# Side-chain recognition between TraE and a minibinder

The target is TraE, a protein from Gammaproteobacteria, and the sequence used here may represent a single domain of it.

Target sequence: MVQVFSKETIVTIQPFTLTEEAWVTKNNASQSYKEAWGFAFAQLLGNVTPGTVDFVKERITPLLSPSIYQDVIDAIEIQAQQIKNDRVTMRFEPRFVEYEPKSDKVFVYGYSYVKGASSNEERSERSYEFAIKISNYAPVLDYIDTYVGKPRTKTVLEQLQRKEENRRKHEEQR

Starting minibinder, 64 residues: SEIEMIKKLLKNAPPEDRKFIVKPIFELFAMKIITPELKEFLKELLKEYGLEDDKFYKKILKNN

Modelled complex:
């Protein structure tokens, strides 16, 4: 009998920079190039204070594709106002970055810490997901989402859909 | 290394297109803590491609 005493350890870092496998063309890029940008976007969006939120908006705005531009800017302006009014400080400790070929998305997972002016800091698991396209060698953010919990990859979503279908079939028996 | 990877990214593109790679590379590394060696390399790269006078990049270099 073999006993396992180890804890699962998530080693971060390697996807947080360009690797030797990185490449970019006018309209495409390697997984590692997209992962580096996905990590940068998550760090930018997840680490915000009332004093820095306008800089965050300034940095992200030029990278937004036309298809999401207005919706993202509207959301950022609402969140920026809430951050300033409630004196919110957010920090994000990334744990891993994952690229999913099926969806062409980058997922960044970690712990989010949120504190208001008079409240204790609250910790939660948080995922960011991005679709990053390349236009003239530069990244263009074509999709952005964030939520509490672990990455909801296409594989995970298909698994949940199959479970729901099996549940419906079971209910139809009898 | 990161410096060698940046050189590789640039080498894989036609010379006339390389300036379009330099800008996003600089922006990517401006979002993180970088070594003094990499910082000097990025500054020289901006100079080589005529981007050193951009006020935005100068501001980022001073803050990093």
């Amino acid at each position: 009998m073999v006993q396992v005493f180890s804890k699962e350890t998530i080693v971060t870092i390697q996807p947080f920079t360009l690797t030797e496998e990185a490449w970019v063309t006018k309209n495409n890029a390697s997984q590692s190039y997209k992962e580096a940008w996905g990590f940068a976007f998550a760090q930018l969006l997840g680490n915000v204070t009332p004093g820095t939120v306008d800089f965050v908006k300034e940095r992200i705005t030029p990278l937004l594709s036309p298809s999401i531009y207005q919706d993202v800017i509207d959301a950022i302006e609402i969140q920026a106002q809430q951050i300033k009014n409630d004196r919110v400080t957010m920090r994000f400790e990334p744990r891993f970055v994952e690229y999913e070929p099926k969806s062409d998305k980058v997922f960044v997972y970690g712990y989010s810490y949120v504190k208001g002016a008079s409240s204790n800091e609250e910790r939660s698991e948080r995922s960011y997901e991005f679709a990053i396209k390349i236009s003239n060698y530069a990244p263009v953010l074509d999709y952005i989402d964030t939520y509490v919990g672990k990455p909801r990859t296409k594989t995970v979503l298909e698994q949940l859909q199959r479970k729901e279908e099996n549940r419906r079939k079971h209910e139809e028996q009898r | 290394s990161e410096i060698e990877m940046i050189k590789k990214l640039l080498k894989n593109a036609p010379p006339e297109d390389r300036k379009f790679i330099v800008k996003p590379i600089f922006e990517l590394f401006a979002m993180k803590i970088i070594t003094p060696e990499l910082k000097e390399f990025l500054k020289e790269l901006l100079k080589e491609y005529g981007l050193e006078d951009d006020k935005f990049y100068k501001k980022i270099l001073k803050n990093n």

The site on TraE combines helical residues, including A36, W37, A40 and R59, with loops around A22 and Y137. The starting binder meets it mainly through helices 1 and 2. All structures and outcomes described here come from computation, with nothing measured.

Each step compares a variant with the reference, the best design up to that point. Substituted positions always belong to the binder.

## Step 1: Position 17

The substitution is D to N at position 17, in helix 2, where the aspartate lies against target Y137 and hydrogen-bonds to it. The variant ranks lower and cannot be placed reliably on TraE. Asparagine is nearly the same size, which suggests that the carboxylate's charge or hydrogen-bonding pattern matters.

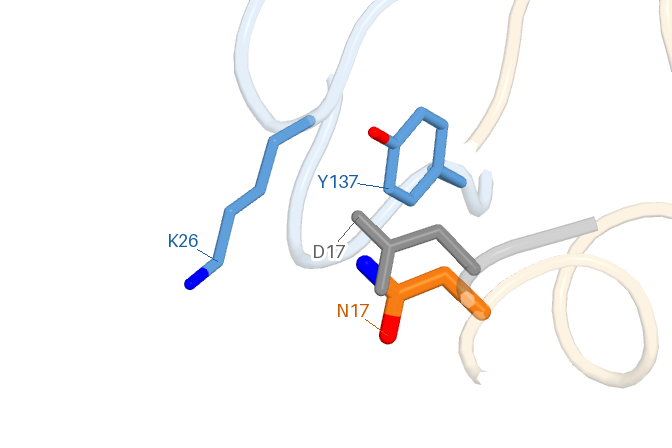
D to N at position 17 near target K26 and Y137, with the old side chain gray, the new one orange and target residues blue. The close-ups each come from a single predicted structure, whose polar contacts are dashed; the text counts only contacts that most of the models share.

## Step 2: Position 28

L to M at position 28 changes a helix 2 residue that touches target L18, A36 and W37. The substitution is predicted to boost binding and enters the reference. Methionine keeps target A36 and W37 but leaves L18, while binder L9 gains target V24 and Y33 and some other contacts lapse. An unbranched, flexible chain may let the binder settle more comfortably.

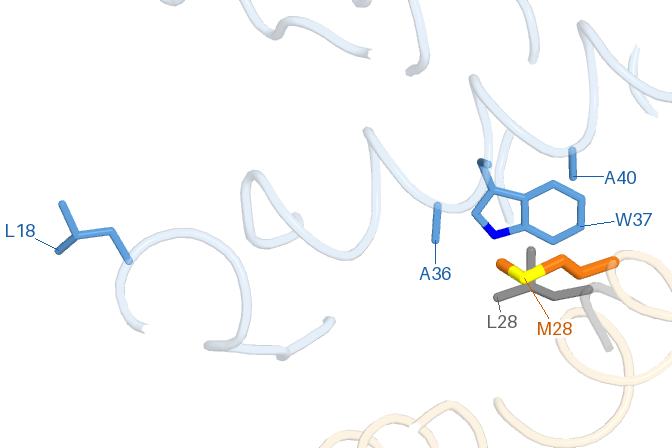
L to M at position 28, with target L18, A36, W37 and A40.

## Step 3: Positions 9, 14 and 31

This variant combines L to Y at position 9, P to S at position 14 and M to H at position 31. The leucine meets target A22, W23, V24 and Y33, the loop proline grazes target Y137, and the methionine sits among target W37, A40, F41 and L44.

The combination ranks far lower, with no dependable bound arrangement. Adding polar rings at both hydrophobic patches is a plausible cause, though the effects are not separated.

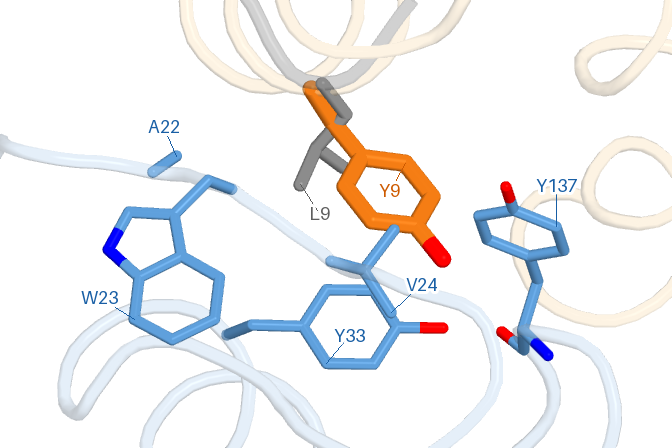
L to Y at position 9, overlaid on the reference pose, with target A22, W23, V24 and Y33.

## Step 4: Position 24

P to W at position 24 replaces a helix 2 proline resting on target A138 and P139. This is predicted to diminish binding sharply, and the binder's placement becomes uncertain. The indole probably needs more room than the compact proline ring occupies.

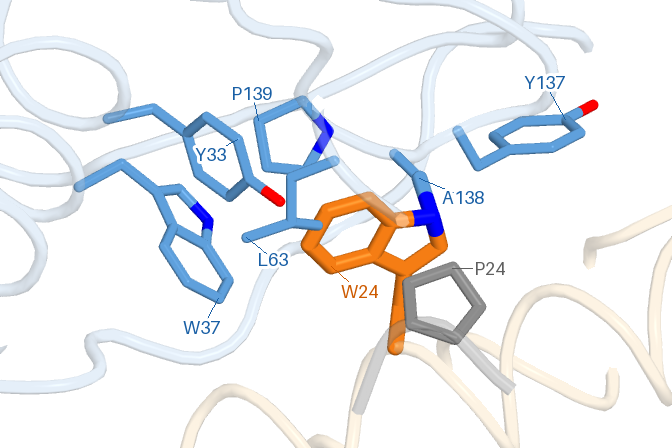
P to W at position 24, with target W37, Y137, A138 and P139.

## Step 5: Positions 8, 17 and 27

The substitutions are K to Q at position 8, D to I at position 17 and E to L at position 27. The lysine only brushes target E20 and A22, as the glutamate does target W37, while the aspartate hydrogen-bonds to target Y137.

The variant ranks far lower and yields no trustworthy complex. Losing the aspartate is a reasonable suspect given step 1, but the other substitutions may contribute.

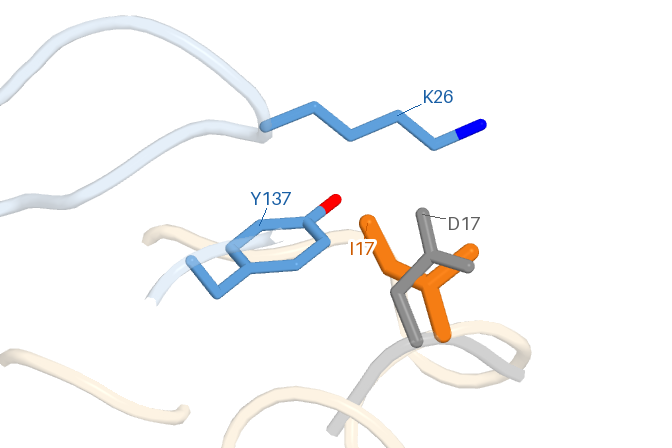
D to I at position 17, overlaid on the reference pose, with target K26 and Y137.

## Step 6: Position 31

M to G at position 31 alters the helix 2 residue lying among target W37, A40, F41 and L44. The result ranks lower. Glycine just skims target R59, and new backbone hydrogen bonds involving binder E27 and A30 and that arginine do not compensate. The likely cost is lost hydrophobic packing, perhaps with a looser helix.

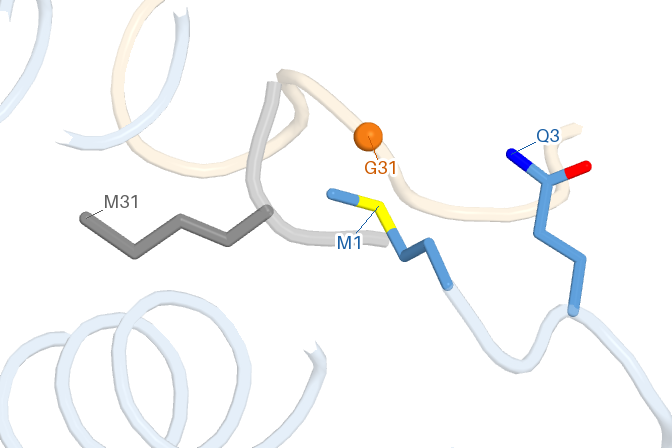
M to G at position 31, with the old binder laid onto the new pose and target M1 and Q3 drawn.

## Step 7: Position 9

L to Y at position 9 now appears alone, at the helix 1 contact with target A22, W23, V24 and Y33. It is predicted to diminish binding greatly, leaving the docking unresolved. Tyrosine seems too large or too polar here. It could account for step 3, although that does not show the other substitutions there to be harmless.

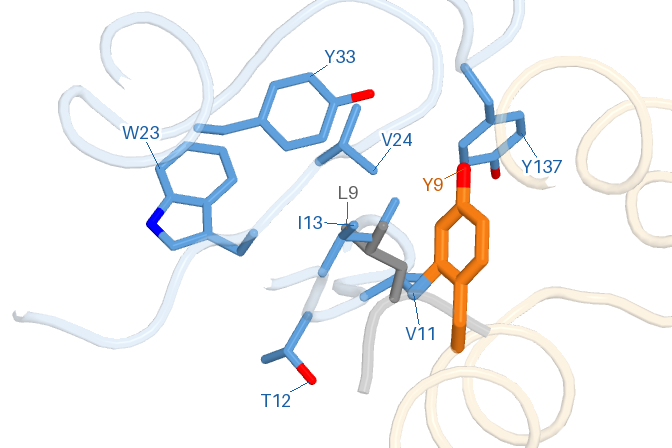
L to Y at position 9, with target residues including W23, V24, Y33 and Y137.

## Step 8: Positions 24, 28 and 63

P to Y at position 24 accompanies M to Y at position 28 and N to I at position 63. The proline touches target A138 and P139, the methionine touches target A36 and W37, and the helix 4 asparagine has no regular partner on TraE.

This design ranks far lower, and its pose is unreliable. Aromatic crowding along helix 2 would agree with step 4, but no single substitution can be blamed.

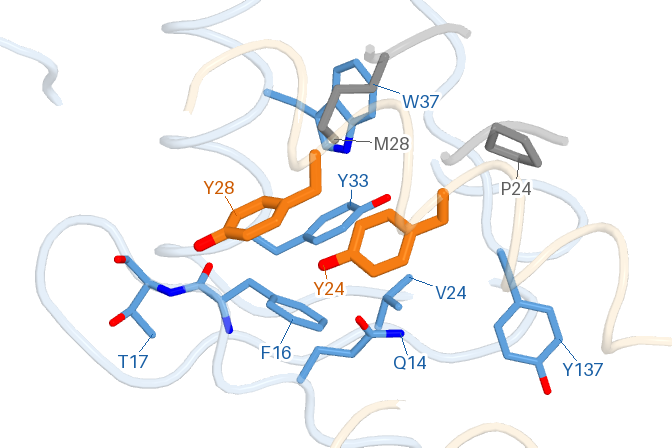
P to Y at position 24 and M to Y at position 28, with target F16, Y33, W37 and Y137.

## Step 9: Positions 20, 24 and 27

Helix 2 receives F to E at position 20, P to R at position 24 and E to K at position 27. On the target, the phenylalanine meets Y137, the proline meets A138 and P139, and the glutamate lightly touches W37.

Together these are predicted to diminish binding severely, and no convincing complex emerges. Another large residue at position 24 may be responsible, though the altered charges could also matter.

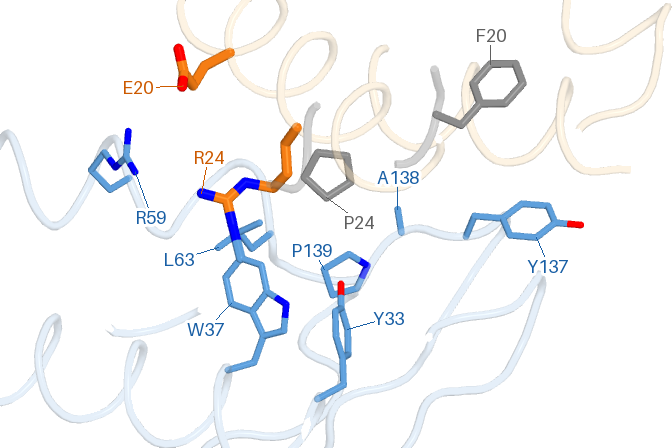
P to R at position 24 and F to E at position 20, with target W37, R59, Y137 and A138.

## Step 10: Position 60

I to Q at position 60 changes a helix 4 residue with no persistent target contact. The variant ranks higher and becomes the reference. Glutamine hydrogen-bonds to target R59, so the gain plausibly comes from offering the arginine an acceptor that isoleucine lacks.

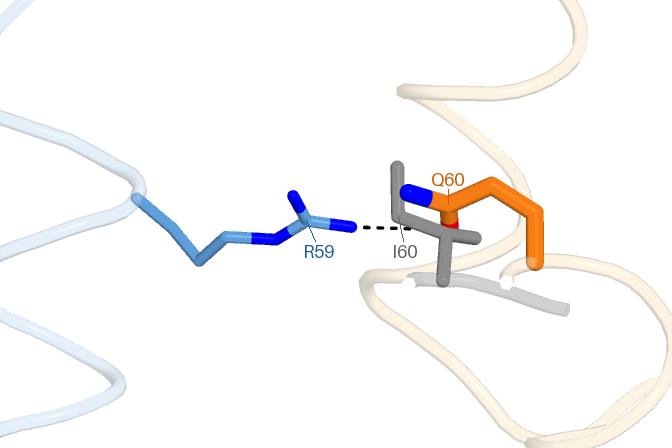
I to Q at position 60, beside target R59.

## Step 11: Position 32

K to M at position 32 falls in the loop after helix 2, where lysine leans on target F39. It is predicted to boost binding greatly and is carried forward. Methionine covers target F39, A40 and Q43, and an uncharged chain probably suits this largely nonpolar patch better. Helix 1 also engages target F16, through packing by binder E2 and M5 and a backbone hydrogen bond from binder S1.

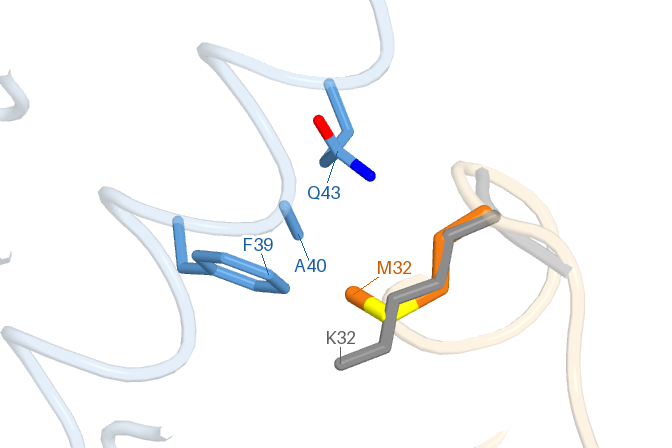
K to M at position 32, with target F39, A40 and Q43.

## Step 12: Position 20

F to E at position 20, on its own, replaces a ring lying against target Y137. The variant ranks about level with the reference, which is retained. Glutamate touches the same tyrosine, so an aromatic ring appears unnecessary. This points toward the other substitutions as the cause in step 9.

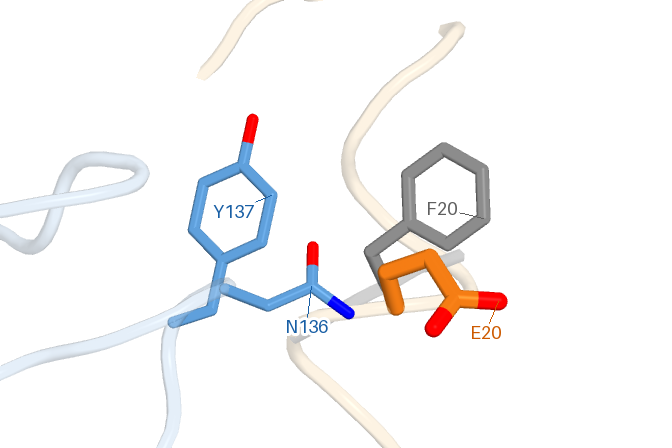
F to E at position 20, with target N136 and Y137.

## Step 13: Position 5

M to G at position 5 affects a helix 1 residue now touching target F16, Y33 and A36. The substitution is predicted to diminish binding. Glycine makes only glancing contact with target L18, T19 and E20, and the binder shifts, losing hydrogen bonds to the backbone of target F16 and A22. Binder E4 also approaches the like-charged target E20. The methionine probably helps hold helix 1 in place.

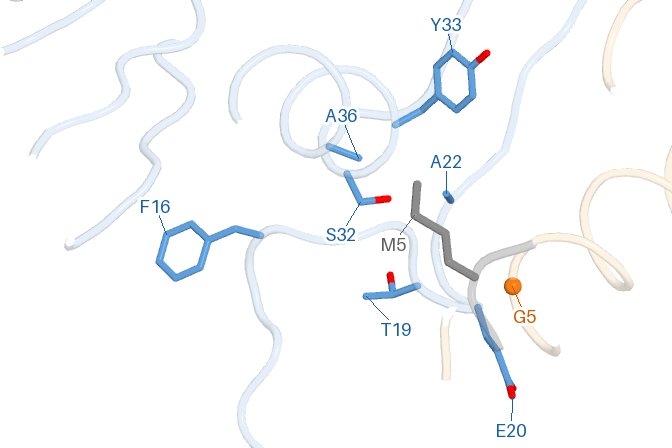
M to G at position 5, with target F16, E20, Y33 and A36.

## Step 14: Position 17

D to E at position 17 lengthens the acidic side chain that hydrogen-bonds to target Y137. The variant ranks far lower. Yet glutamate keeps that bond and adds a salt bridge to target K26, so its own contacts do not explain the drop. The extra length may disturb the fit elsewhere, since binder S1 loses its bond to target F16 and binder M5 leaves target A36.

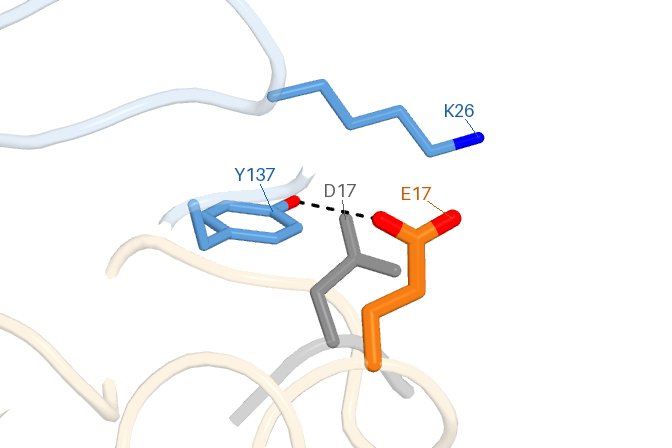
D to E at position 17, with target K26 and Y137.

## Step 15: Positions 20, 25 and 46

F to E at position 20 returns with I to L at position 25 and L to A at position 46. The phenylalanine touches target Y137, while the others, in helices 2 and 3, have no lasting contact with TraE.

Ranking higher, this combination becomes the reference. Glutamate stays against target Y137, the new leucine grazes target Y33, and the alanine remains off the interface. Binder K8 gains target A22, and binder E27 gains target W37 and L63. Since the glutamate alone was neutral, subtle repacking within the binder may be involved.

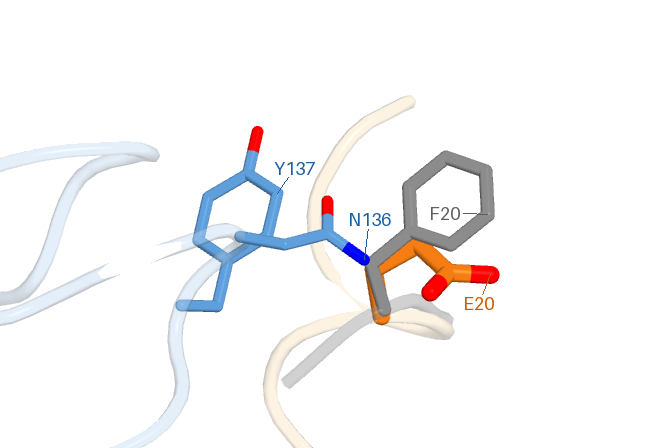
F to E at position 20, beside target N136 and Y137.

## Step 16: Position 17

D to V at position 17 exchanges the hydrogen-bonding partner of target Y137 for a branched, nonpolar residue. It ranks lower. Valine still touches the tyrosine but cannot make the bond, and contacts with target Q43 and F55 disappear elsewhere. Taken with asparagine and glutamate, this suggests that both a carboxylate and a short reach matter.

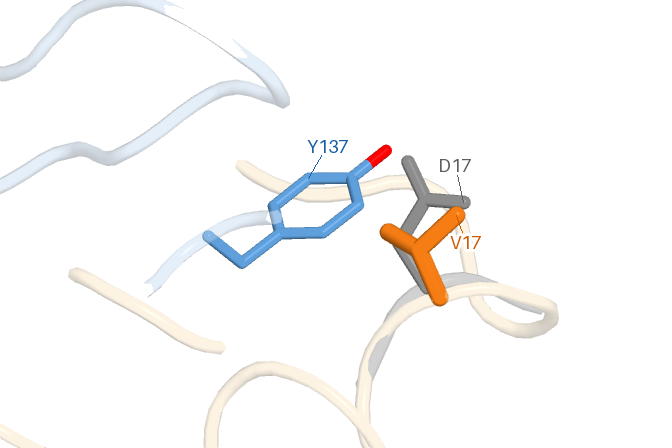
D to V at position 17, beside target Y137.

## Step 17: Positions 2, 59 and 60

The substitutions are E to M at position 2, K to L at position 59 and Q to I at position 60. The glutamate currently has no consistent target partner, the lysine lies near the like-charged target R59, and the glutamine rests on target F55.

The set is predicted to boost binding and joins the reference. Methionine reaches target F16 and leucine meets target F55, while the restored isoleucine makes no stable contact. Added nonpolar packing and relief of charge repulsion may both help, in unknown shares.

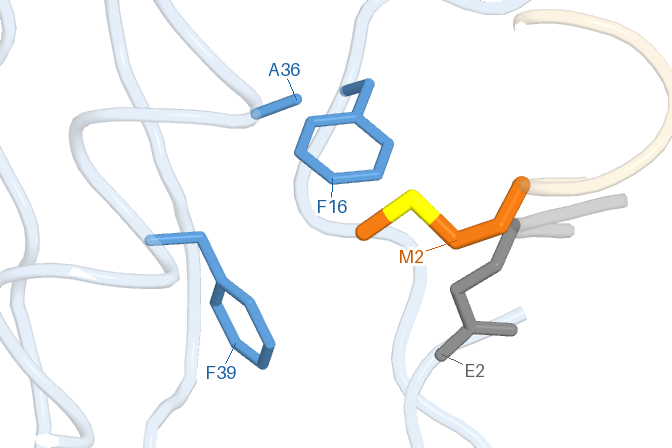
E to M at position 2, with target F16, A36 and F39.

## Step 18: Positions 12, 27 and 31

N to I at position 12 comes with E to V at position 27 and M to I at position 31. On the target, the asparagine hydrogen-bonds to E21 and the backbone of A22, the glutamate lies against W37 and L63, and the methionine contacts W37, A40, F41 and L44.

The design ranks far lower, without a credible bound pose. Lost hydrogen bonds and poorly fitting β-branched side chains are both possible causes.

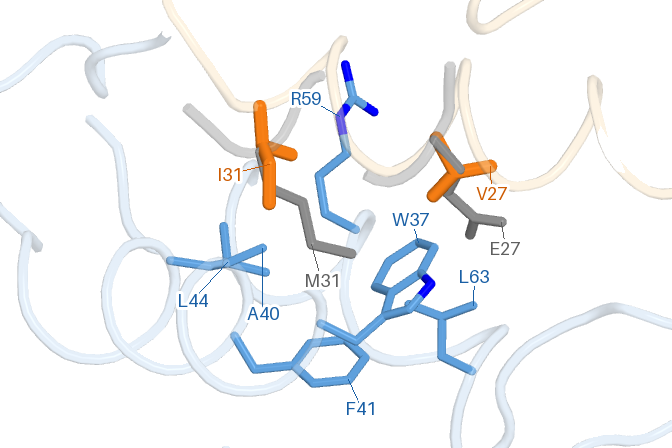
M to I at position 31 and E to V at position 27, with target W37, A40, F41, L44 and L63.

## Step 19: Positions 20, 28 and 59

This variant carries E to M at position 20, M to L at position 28 and L to A at position 59. The outgoing glutamate touches target Y137, the methionine target A36 and W37, and the leucine target F55.

These substitutions are predicted to diminish binding steeply. Positions 20 and 28 keep their partners, with leucine adding target F16, but alanine loses target F55 and binder M32 loses target F39. Those losses and the reversal of step 2 may contribute, though the contacts hardly explain so large a fall.

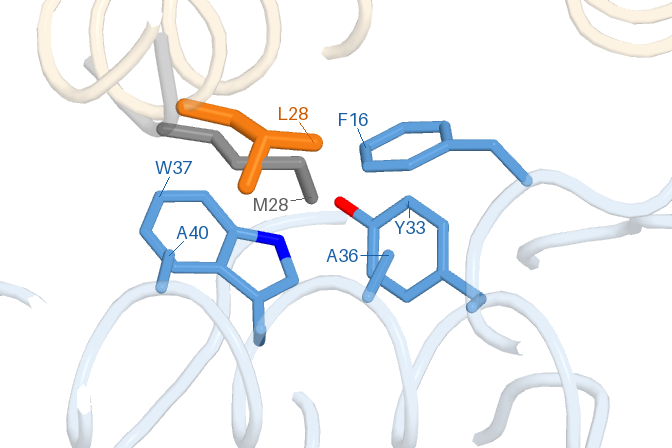
M to L at position 28, with target F16, Y33, A36, W37 and A40.

## The highest-ranked design

The reference from step 17 is the best overall and ranks far higher than the start. It differs from the start by carrying M2, E20, L25, M28, M32, A46 and L59, and its interface is predicted with confidence.

Final sequence: SMIEMIKKLLKNAPPEDRKEIVKPLFEMFAMMIITPELKEFLKELAKEYGLEDDKFYKLILKNN

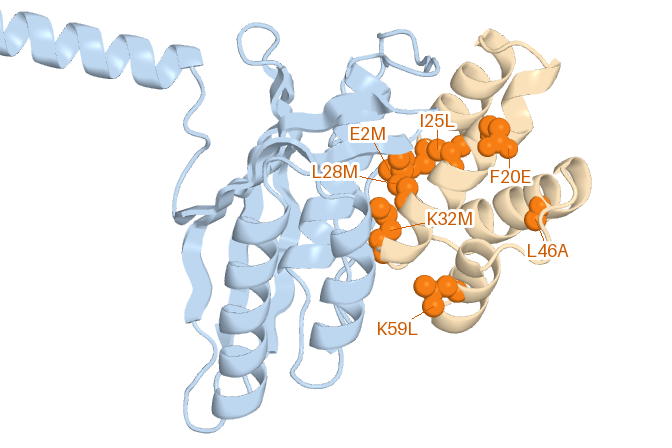
The whole final complex, with TraE pale blue, the binder pale orange and side chains that differ from the start as orange spheres.

## What TraE wants from a binder

The predictions favor flexible, nonpolar side chains against the target helix that spans A36 to L44. Methionine suits binder position 28 against target A36 and W37, position 31 among target W37, A40, F41 and L44, and position 32 over target F39 and A40. Helix 1 is best served by methionine at position 5 and leucine at position 9. Nonpolar residues at positions 2 and 59, facing target F16 and F55, also appear useful, although that evidence comes from combined substitutions.

Near target Y137 and A138, the predictions favor aspartate at position 17 and a compact proline at position 24, while position 20 accepts either phenylalanine or glutamate. Binder N12, I21 and E27 also contact the target, but their individual importance is untested.

The rankings argue against bulky residues at position 24, tyrosine at position 9, glycine at positions 5 and 31, and even conservative replacements for binder D17.